# Shaping a nanobody against a HicA toxin

The target is a HicA family toxin from a type II toxin-antitoxin system, possibly a single domain of it: MVKLPIISADEVIGALNKKGFKKVRQSGSHIALQKLEEGKTNTVIVPAHKELAKGTLRSIIRKSGLTVEDFLKLL

The starting nanobody is: QLQLVESGGGLVQAGGSMRLSCAASGSISDYYNGWHRQAPGKQRELVAAIYDGTQIYDDSVKGRFTISRDNTKNTVYLQMNSLKVEDTAVYYCARKDFSYSSSKRYWGQGTQVTVSS

Co-folded model of the target and the binder:
């Protein structure tokens, strides 16, 4: 099992930006990122925290369609 | 302050092999250690990284390059086999320190790798 670092929402957003996700809105402590593919839209919610819980980070990675290894490449 | 020093670069024939070393002035355990490369006129790109024992590779080098580390010597290695002319670049060692207040990346000075046909 690949260990995840303790990182901020900003680091996660920066990594996902490299895969075509862009911030489309923020509602309170929730930042919505959206990736547009031909005929598809993938939306991922990132809590605006300085330190994301590892379970939350795993969920964000999964919902973004990335493996943990692919996500680590983006850091 | 952390220092990273690359060595092992040089001229090599296509199809050949070369091993790069990155000596760190401090511990490399528990950090994201990587190799990046930059060809003239291009952006610096990730080649390989190692984090928590997991090796991560760019698709262009999978099966040809191997990243490893020796925590007792504070050294990160990049074994490069089946080298191609397109692997010609300055190779940089990097360490990324994750921090809950900010992340920081440290770079070495780089070592030139030139692959001739």
């Amino acid at each position: 099992m690949v260990k995840l670092p303790i990182i901020s929402a900003d680091e996660v957003i920066g990594a996902l930006n490299k895969k075509g996700f862009k911030k489309v809105r923020q509602s309170g402590s929730h930042i919505a990122l959206q990736k547009l593919e031909e005929g598809k839209t993938n939306t991922v919610i990132v809590p605006a925290h300085k330190e994301l819980a590892k379970g939350t980070l795993r969920s964000i990675i999964r919902k973004s369609g990335l493996t943990v290894e692919d996500f680590l490449k983006l850091l | 302050q952390l220092q990273l020093v690359e060595s092992g670069g040089g001229l090599v024939q296509a199809g050949g092999s070369m091993r790069l070393s990155c000596a760190a002035s401090g511990s490399i355990s528990d950090y994201y250690n990587g190799w990046h490369r930059q060809a003239p006129g291009k952006q610096r790109e990730l080649v390989a990284a190692i984090y928590d024992g997991t090796q991560i590779y760019d698709d262009s080098v999978k099966g040809r390059f191997t990243i490893s580390r020796d925590n007792t010597k504070n050294t990160v290695y990049l074994q490069m086999n089946s080298l191609k002319v397109e692997d010609t670049a300055v190779y940089y060692c990097a360490r990324k320190d994750f921090s809950y207040s900010s992340s920081k990346r440290y770079w070495g000075q780089g070592t030139q790798v030139t692959v001739s046909s």

The site on the target includes a loop running through Lys3, Pro5, Ile6 and Ile7, the helical residue Glu11, a loop bearing Lys50 and Glu51, and a helix carrying Glu69, Leu72 and Lys73, followed by Leu75. Numbering is sequential along each chain, without an antibody scheme.

All structures and outcomes here are computed, so experiments might tell a different story. Each step makes substitutions in the template, the best nanobody so far, and is compared with it.

## CDR2 and CDR3 at the target's loops

Problem: Phe98 in CDR3 rests against target Pro5, Ile7 and Leu75. What happens on changing phenylalanine 98 to lysine?

Solution: Predicted affinity is lower, and no reliable binding pose emerges. A charged side chain probably suits this hydrophobic patch poorly.

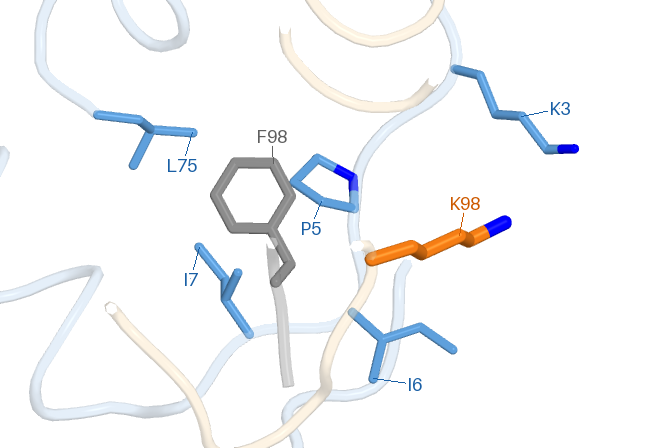
Phenylalanine 98 to lysine, overlaid on the template's pose near target Pro5, Ile7 and Leu75, with the old side chain gray, the new one orange and target residues blue. Each close-up shows one of several predicted models, with close polar atoms joined by dashes; the text follows the consensus of the predictions, so the two can differ.

Problem: Asp52 touches target Lys3, while Tyr100 grazes target Lys50 and Glu51. What about aspartate 52 to glutamate with tyrosine 100 to aspartate?

Solution: Predicted binding is about the same, so the template stays. Glu52 still meets target Lys3, and Asp100 finds no lasting partner.

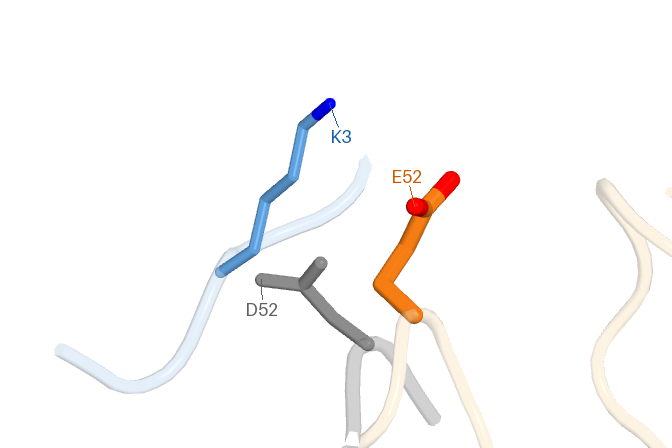
Aspartate 52 to glutamate, beside target Lys3.

Problem: Tyr51 in CDR2 lies against target Pro5. How does tyrosine 51 to tryptophan fare?

Solution: It is predicted to improve binding and joins the template. Trp51 keeps target Pro5, reaches Leu72 and hydrogen-bonds to the backbone of Lys3. The larger ring, with its NH donor, seems suited to bridging the loop and helix.

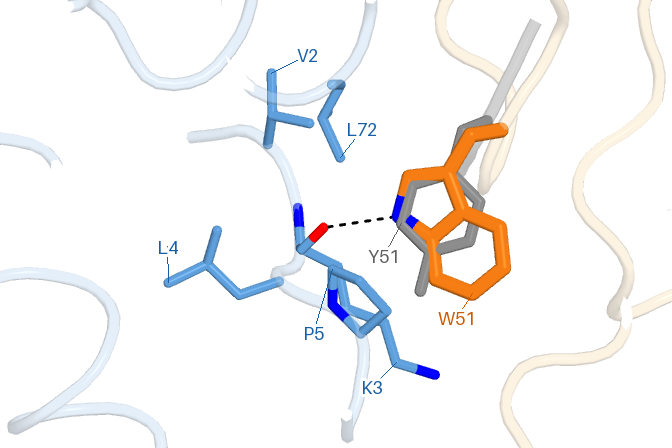
Tyrosine 51 to tryptophan, among target Lys3, Pro5 and Leu72.

Problem: Phe98 still covers target Pro5, Ile7 and Leu75. What does phenylalanine 98 to arginine do?

Solution: The substitution is predicted to be harmful. Arg98 holds no stable contact and the nanobody shifts. Its Tyr31 and Lys62 gain bonds to target Ile6 and Glu69, but Tyr32 and Tyr57 lose theirs to target Leu72 and Lys73. Again, charge appears unwelcome on this patch.

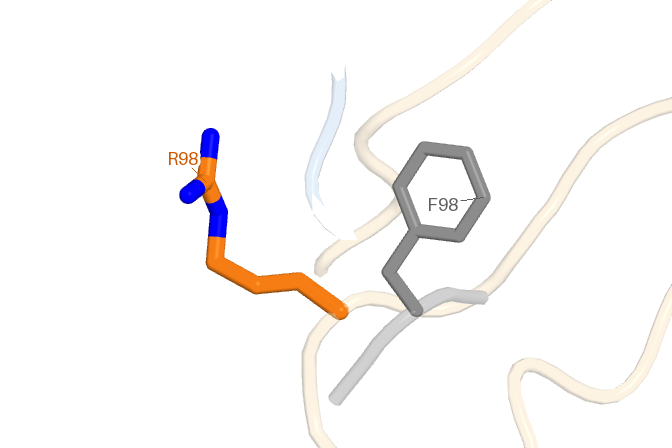
Phenylalanine 98 to arginine, with the template overlaid on the new pose.

## Around the target's C-terminus and Glu11

Problem: The backbone of Tyr57 hydrogen-bonds to target Lys73, and Arg105 bonds to the backbone of target Leu75. What follows from tyrosine 57 to threonine plus arginine 105 to leucine?

Solution: Predicted affinity is far lower, with no dependable pose. Leucine cannot supply arginine's side-chain hydrogen bonds, but either substitution could be responsible.

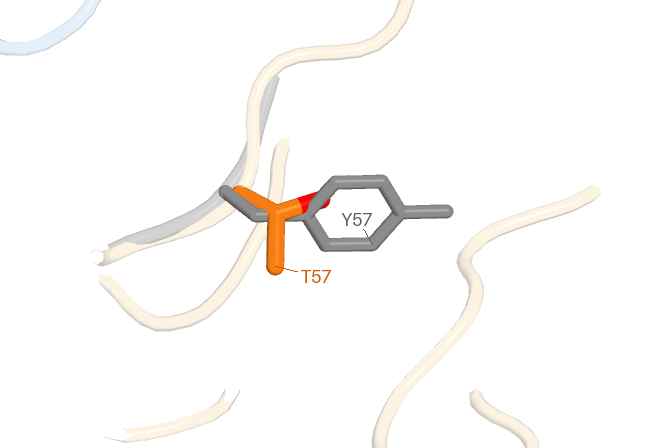
Tyrosine 57 to threonine, overlaid on the template's pose.

Problem: Ser103 in CDR3 hydrogen-bonds to target Glu11. What comes of serine 103 to threonine?

Solution: It is predicted to be harmless, and the template stays. Thr103 retains a hydroxyl and the bond, and also presses against Glu11. Changes elsewhere may cancel out: CDR3 gains contacts with target Ile6, for example, while Lys96 loses its salt bridge to target Glu11.

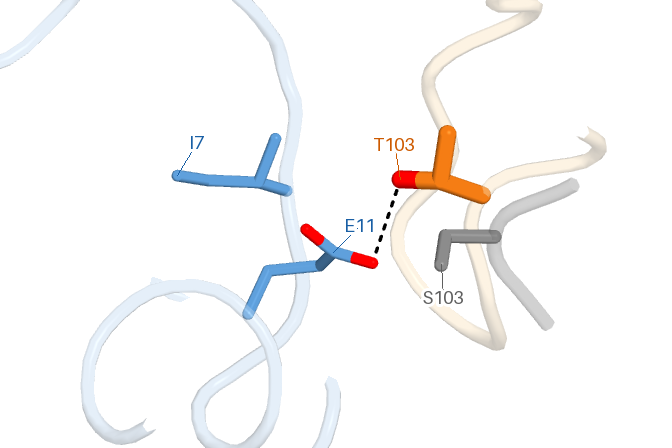
Serine 103 to threonine, near target Ile7 and Glu11.

Problem: Phe98 spans target Pro5, Ile7 and Leu75. How does phenylalanine 98 to isoleucine compare?

Solution: It is predicted to impair binding. Ile98 keeps target Pro5 and Ile7 but misses Leu75, which the nanobody's Tyr32 now touches. Hydrophobicity alone seems insufficient, and reach or shape probably matters too.

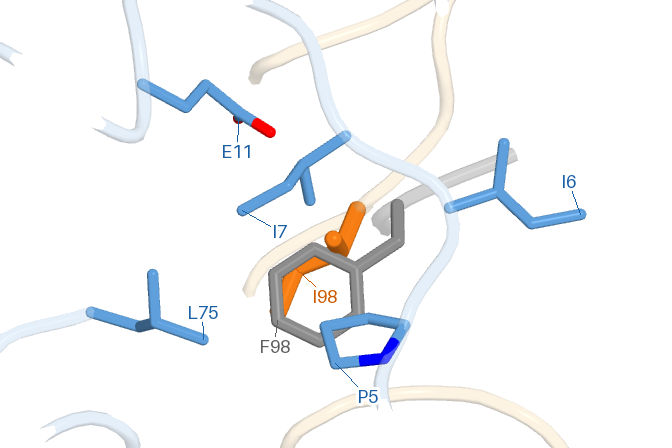
Phenylalanine 98 to isoleucine, with target Pro5, Ile7 and Leu75.

Problem: Tyr32 in CDR1 leans on target Leu72 and bonds to its backbone, while Ser103 bonds to target Glu11. What about tyrosine 32 to glutamate with serine 103 to arginine?

Solution: The pair is predicted to be very harmful, and the nanobody cannot be placed with confidence. Putting charge beside target Leu72 or crowding Glu11 could explain this, though the two effects cannot be separated.

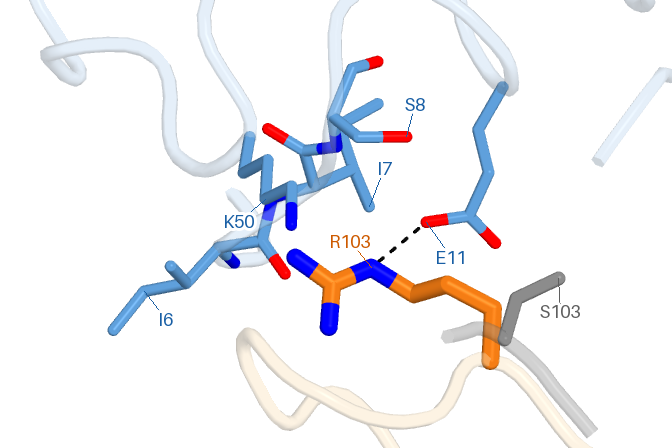
Serine 103 to arginine, near target Ile7, Ser8 and Glu11.

## The middle of CDR3 and the neighboring loops

Problem: In this template, neither Tyr100 nor Ser102 touches the target consistently. What happens with tyrosine 100 to arginine and serine 102 to glycine?

Solution: Predicted affinity is higher, and both enter the template. Arg100 contacts target Ile6 and Glu51, forming a salt bridge with the latter, while Gly102 has no regular partner. The charge pair is a plausible cause, although glycine may also help the loop bend.

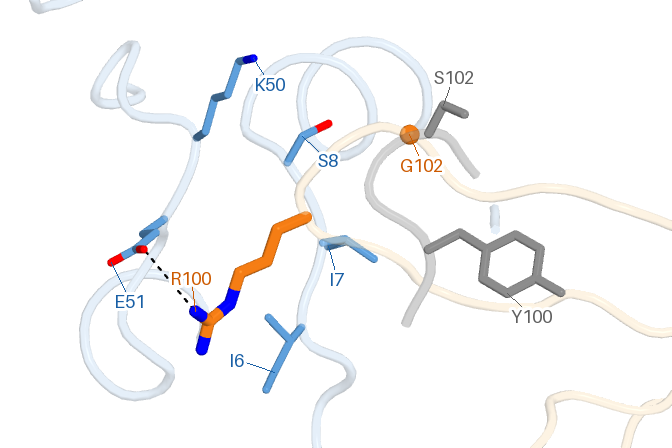
Tyrosine 100 to arginine and serine 102 to glycine, with the earlier nanobody overlaid on the new pose near target Ile6, Lys50 and Glu51.

Problem: Trp51 engages target Lys3, Pro5 and Leu72, while Ser99 brushes target Ile6, Ile7 and Ser8. How do tryptophan 51 to glutamine and serine 99 to aspartate fare together?

Solution: They are predicted to impair binding severely, leaving no credible pose. Losing the broad ring may be costly, as may adding a charge beside nonpolar residues.

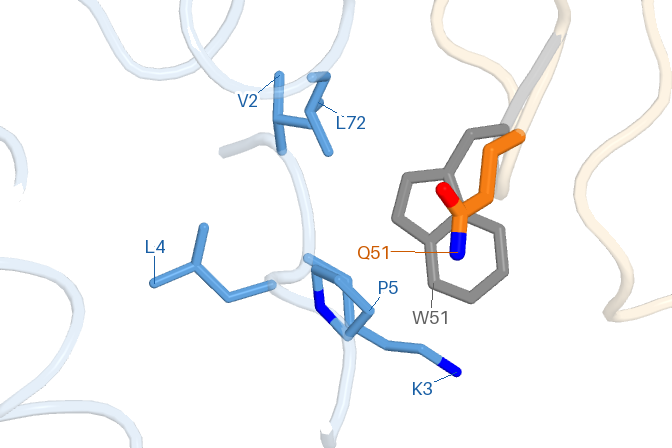
Tryptophan 51 to glutamine, overlaid on the template's pose near target Lys3, Pro5 and Leu72.

Problem: Gly53 in CDR2 has no persistent contact with the target. What does glycine 53 to glutamate do?

Solution: Predicted affinity hardly moves, and glycine stays. Glu53 finds no partner either, suggesting that it faces solvent.

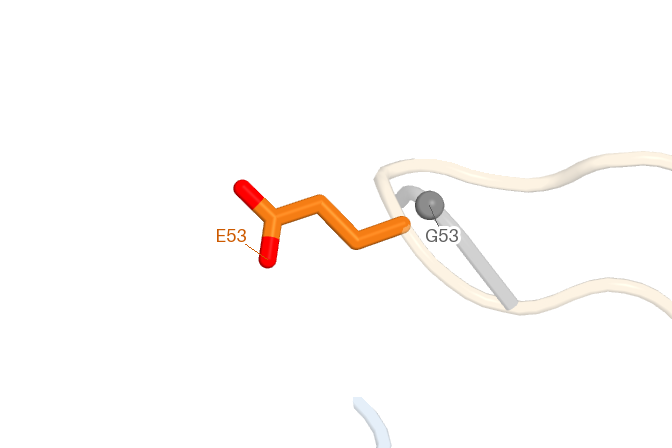
Glycine 53 to glutamate, in close-up.

Problem: Tyr32 holds target Leu72, and Phe98 covers target Pro5, Ile7 and Leu75. What about tyrosine 32 to phenylalanine with phenylalanine 98 to methionine?

Solution: Predicted affinity is lower. Lacking the hydroxyl, Phe32 loses the hydrogen bond and only skims target Leu72. Met98 keeps target Pro5 and Leu75 and bonds backbone to backbone with Ile6. Ser101 gains contacts on that loop, but Arg100 loses its salt bridge to target Glu51. Either substitution may contribute.

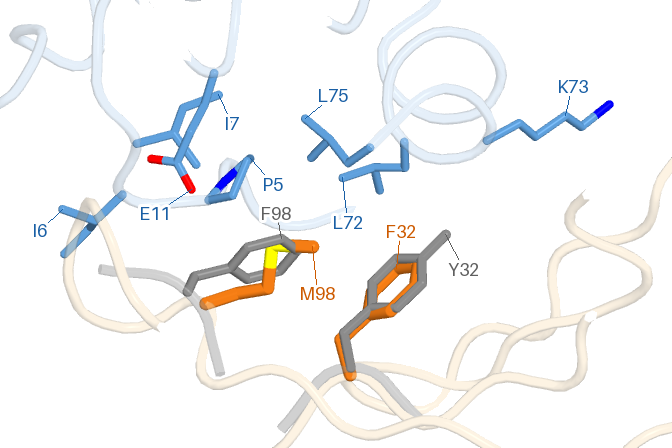
Tyrosine 32 to phenylalanine and phenylalanine 98 to methionine, with target Pro5, Ile6, Leu72 and Leu75.

Problem: With Phe98 on that same hydrophobic patch, what does phenylalanine 98 to leucine do alone?

Solution: It is predicted to be harmless, though the template keeps phenylalanine. Like methionine, Leu98 touches target Pro5 and Leu75 and bonds to the Ile6 backbone. Ser101 again gains contacts and Tyr32 loses its hydrogen bond, but Arg100 keeps its salt bridge. Reaching target Leu75 may be what separates leucine from isoleucine.

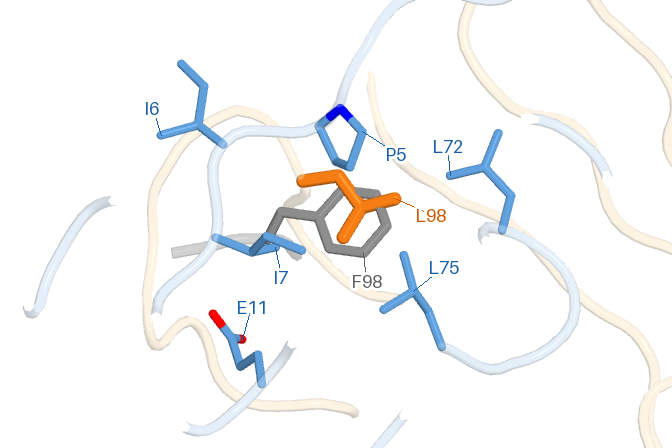
Phenylalanine 98 to leucine, with target Pro5, Ile6, Ile7 and Leu75.

## The Leu72 helix and the target's charged loop residues

Problem: Ile56 in CDR2 sits against target Leu72 and Lys73. What comes of isoleucine 56 to leucine?

Solution: The substitution is predicted to be helpful and joins the template. Leu56 keeps both contacts and adds target Glu69. Branching farther from the backbone probably lets it cover more of the helix.

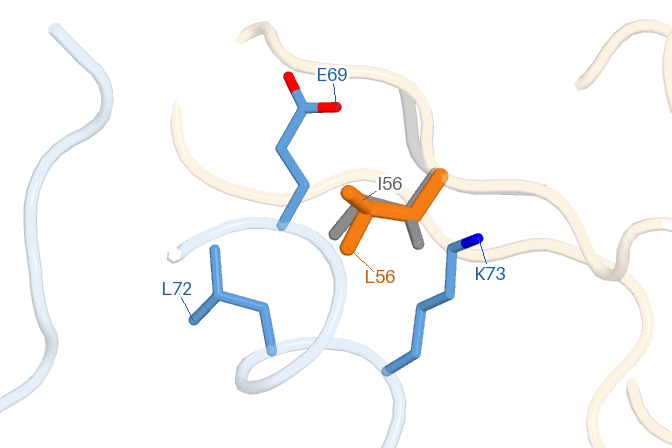
Isoleucine 56 to leucine, against target Glu69, Leu72 and Lys73.

Problem: Tyr32 rests on target Leu72, and Arg100 pairs with target Glu51. What follows from tyrosine 32 to glutamate plus arginine 100 to histidine?

Solution: Predicted affinity is much lower, and no trustworthy pose appears. Histidine, shorter and mostly neutral, is unlikely to preserve the salt bridge. Both Glu32 variants fare badly, which casts suspicion on that substitution without isolating it.

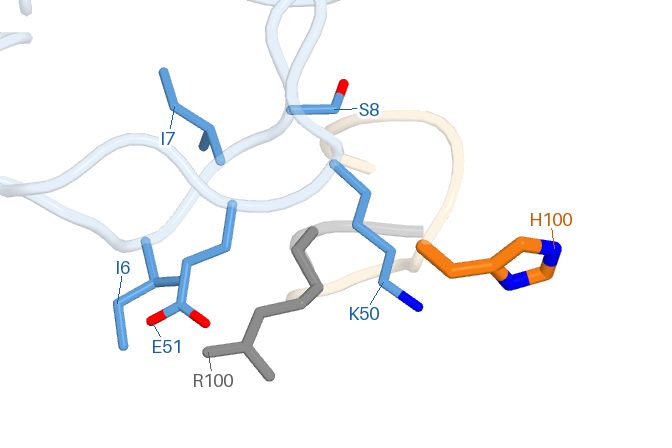
Arginine 100 to histidine, overlaid on the template's pose near target Ile6, Lys50 and Glu51.

Problem: Asp52 now both touches target Lys3 and hydrogen-bonds to its backbone. What does aspartate 52 to glutamate do by itself?

Solution: Predicted binding is essentially unchanged, so aspartate stays. Glu52 keeps the contact without the hydrogen bond, suggesting that this bond contributes little.

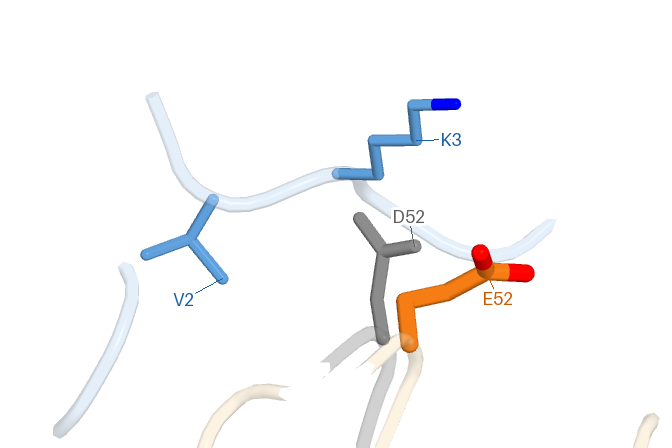
Aspartate 52 to glutamate, beside target Val2 and Lys3.

## The whole interface

The best design overall is: QLQLVESGGGLVQAGGSMRLSCAASGSISDYYNGWHRQAPGKQRELVAAIWDGTQLYDDSVKGRFTISRDNTKNTVYLQMNSLKVEDTAVYYCARKDFSRSGSKRYWGQGTQVTVSS

It carries tyrosine 51 to tryptophan, isoleucine 56 to leucine, tyrosine 100 to arginine and serine 102 to glycine. Its predicted binding is far better than the starting nanobody's, with moderate confidence in the modelled interface.

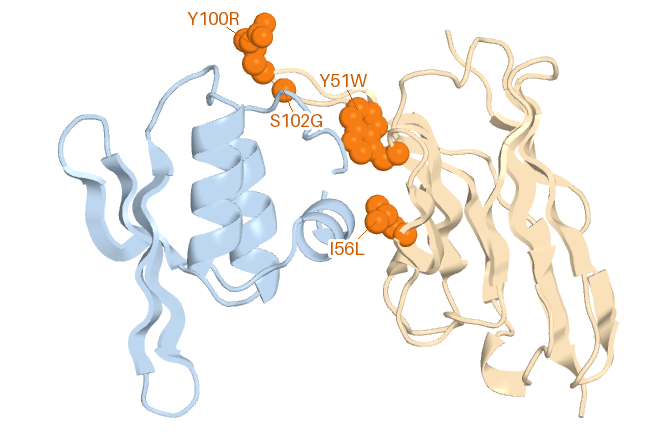
The final complex, with the target pale blue, the nanobody pale orange and side chains that differ from the start as orange spheres.

The predictions favor a binder that covers the target's nonpolar surface with well-fitted side chains: tryptophan at 51 across target Pro5 and Leu72, leucine at 56 along the helix, and phenylalanine or leucine at 98 reaching from target Pro5 to Leu75. They also favor arginine at 100 facing target Glu51, in combination with glycine at 102.

Around this core, the favored design keeps Tyr32 on target Leu72, the Tyr57 backbone on target Lys73, Arg105 on target Leu75, and Lys96 plus a small hydroxyl side chain at 103 beside target Glu11. Binder positions 52 and 53 tolerate glutamate.

The predictions argue against lysine, arginine or isoleucine at 98. Less certainly, since these substitutions come in pairs, they also discourage glutamate at 32, glutamine at 51, and replacing Tyr57 and Arg105 together.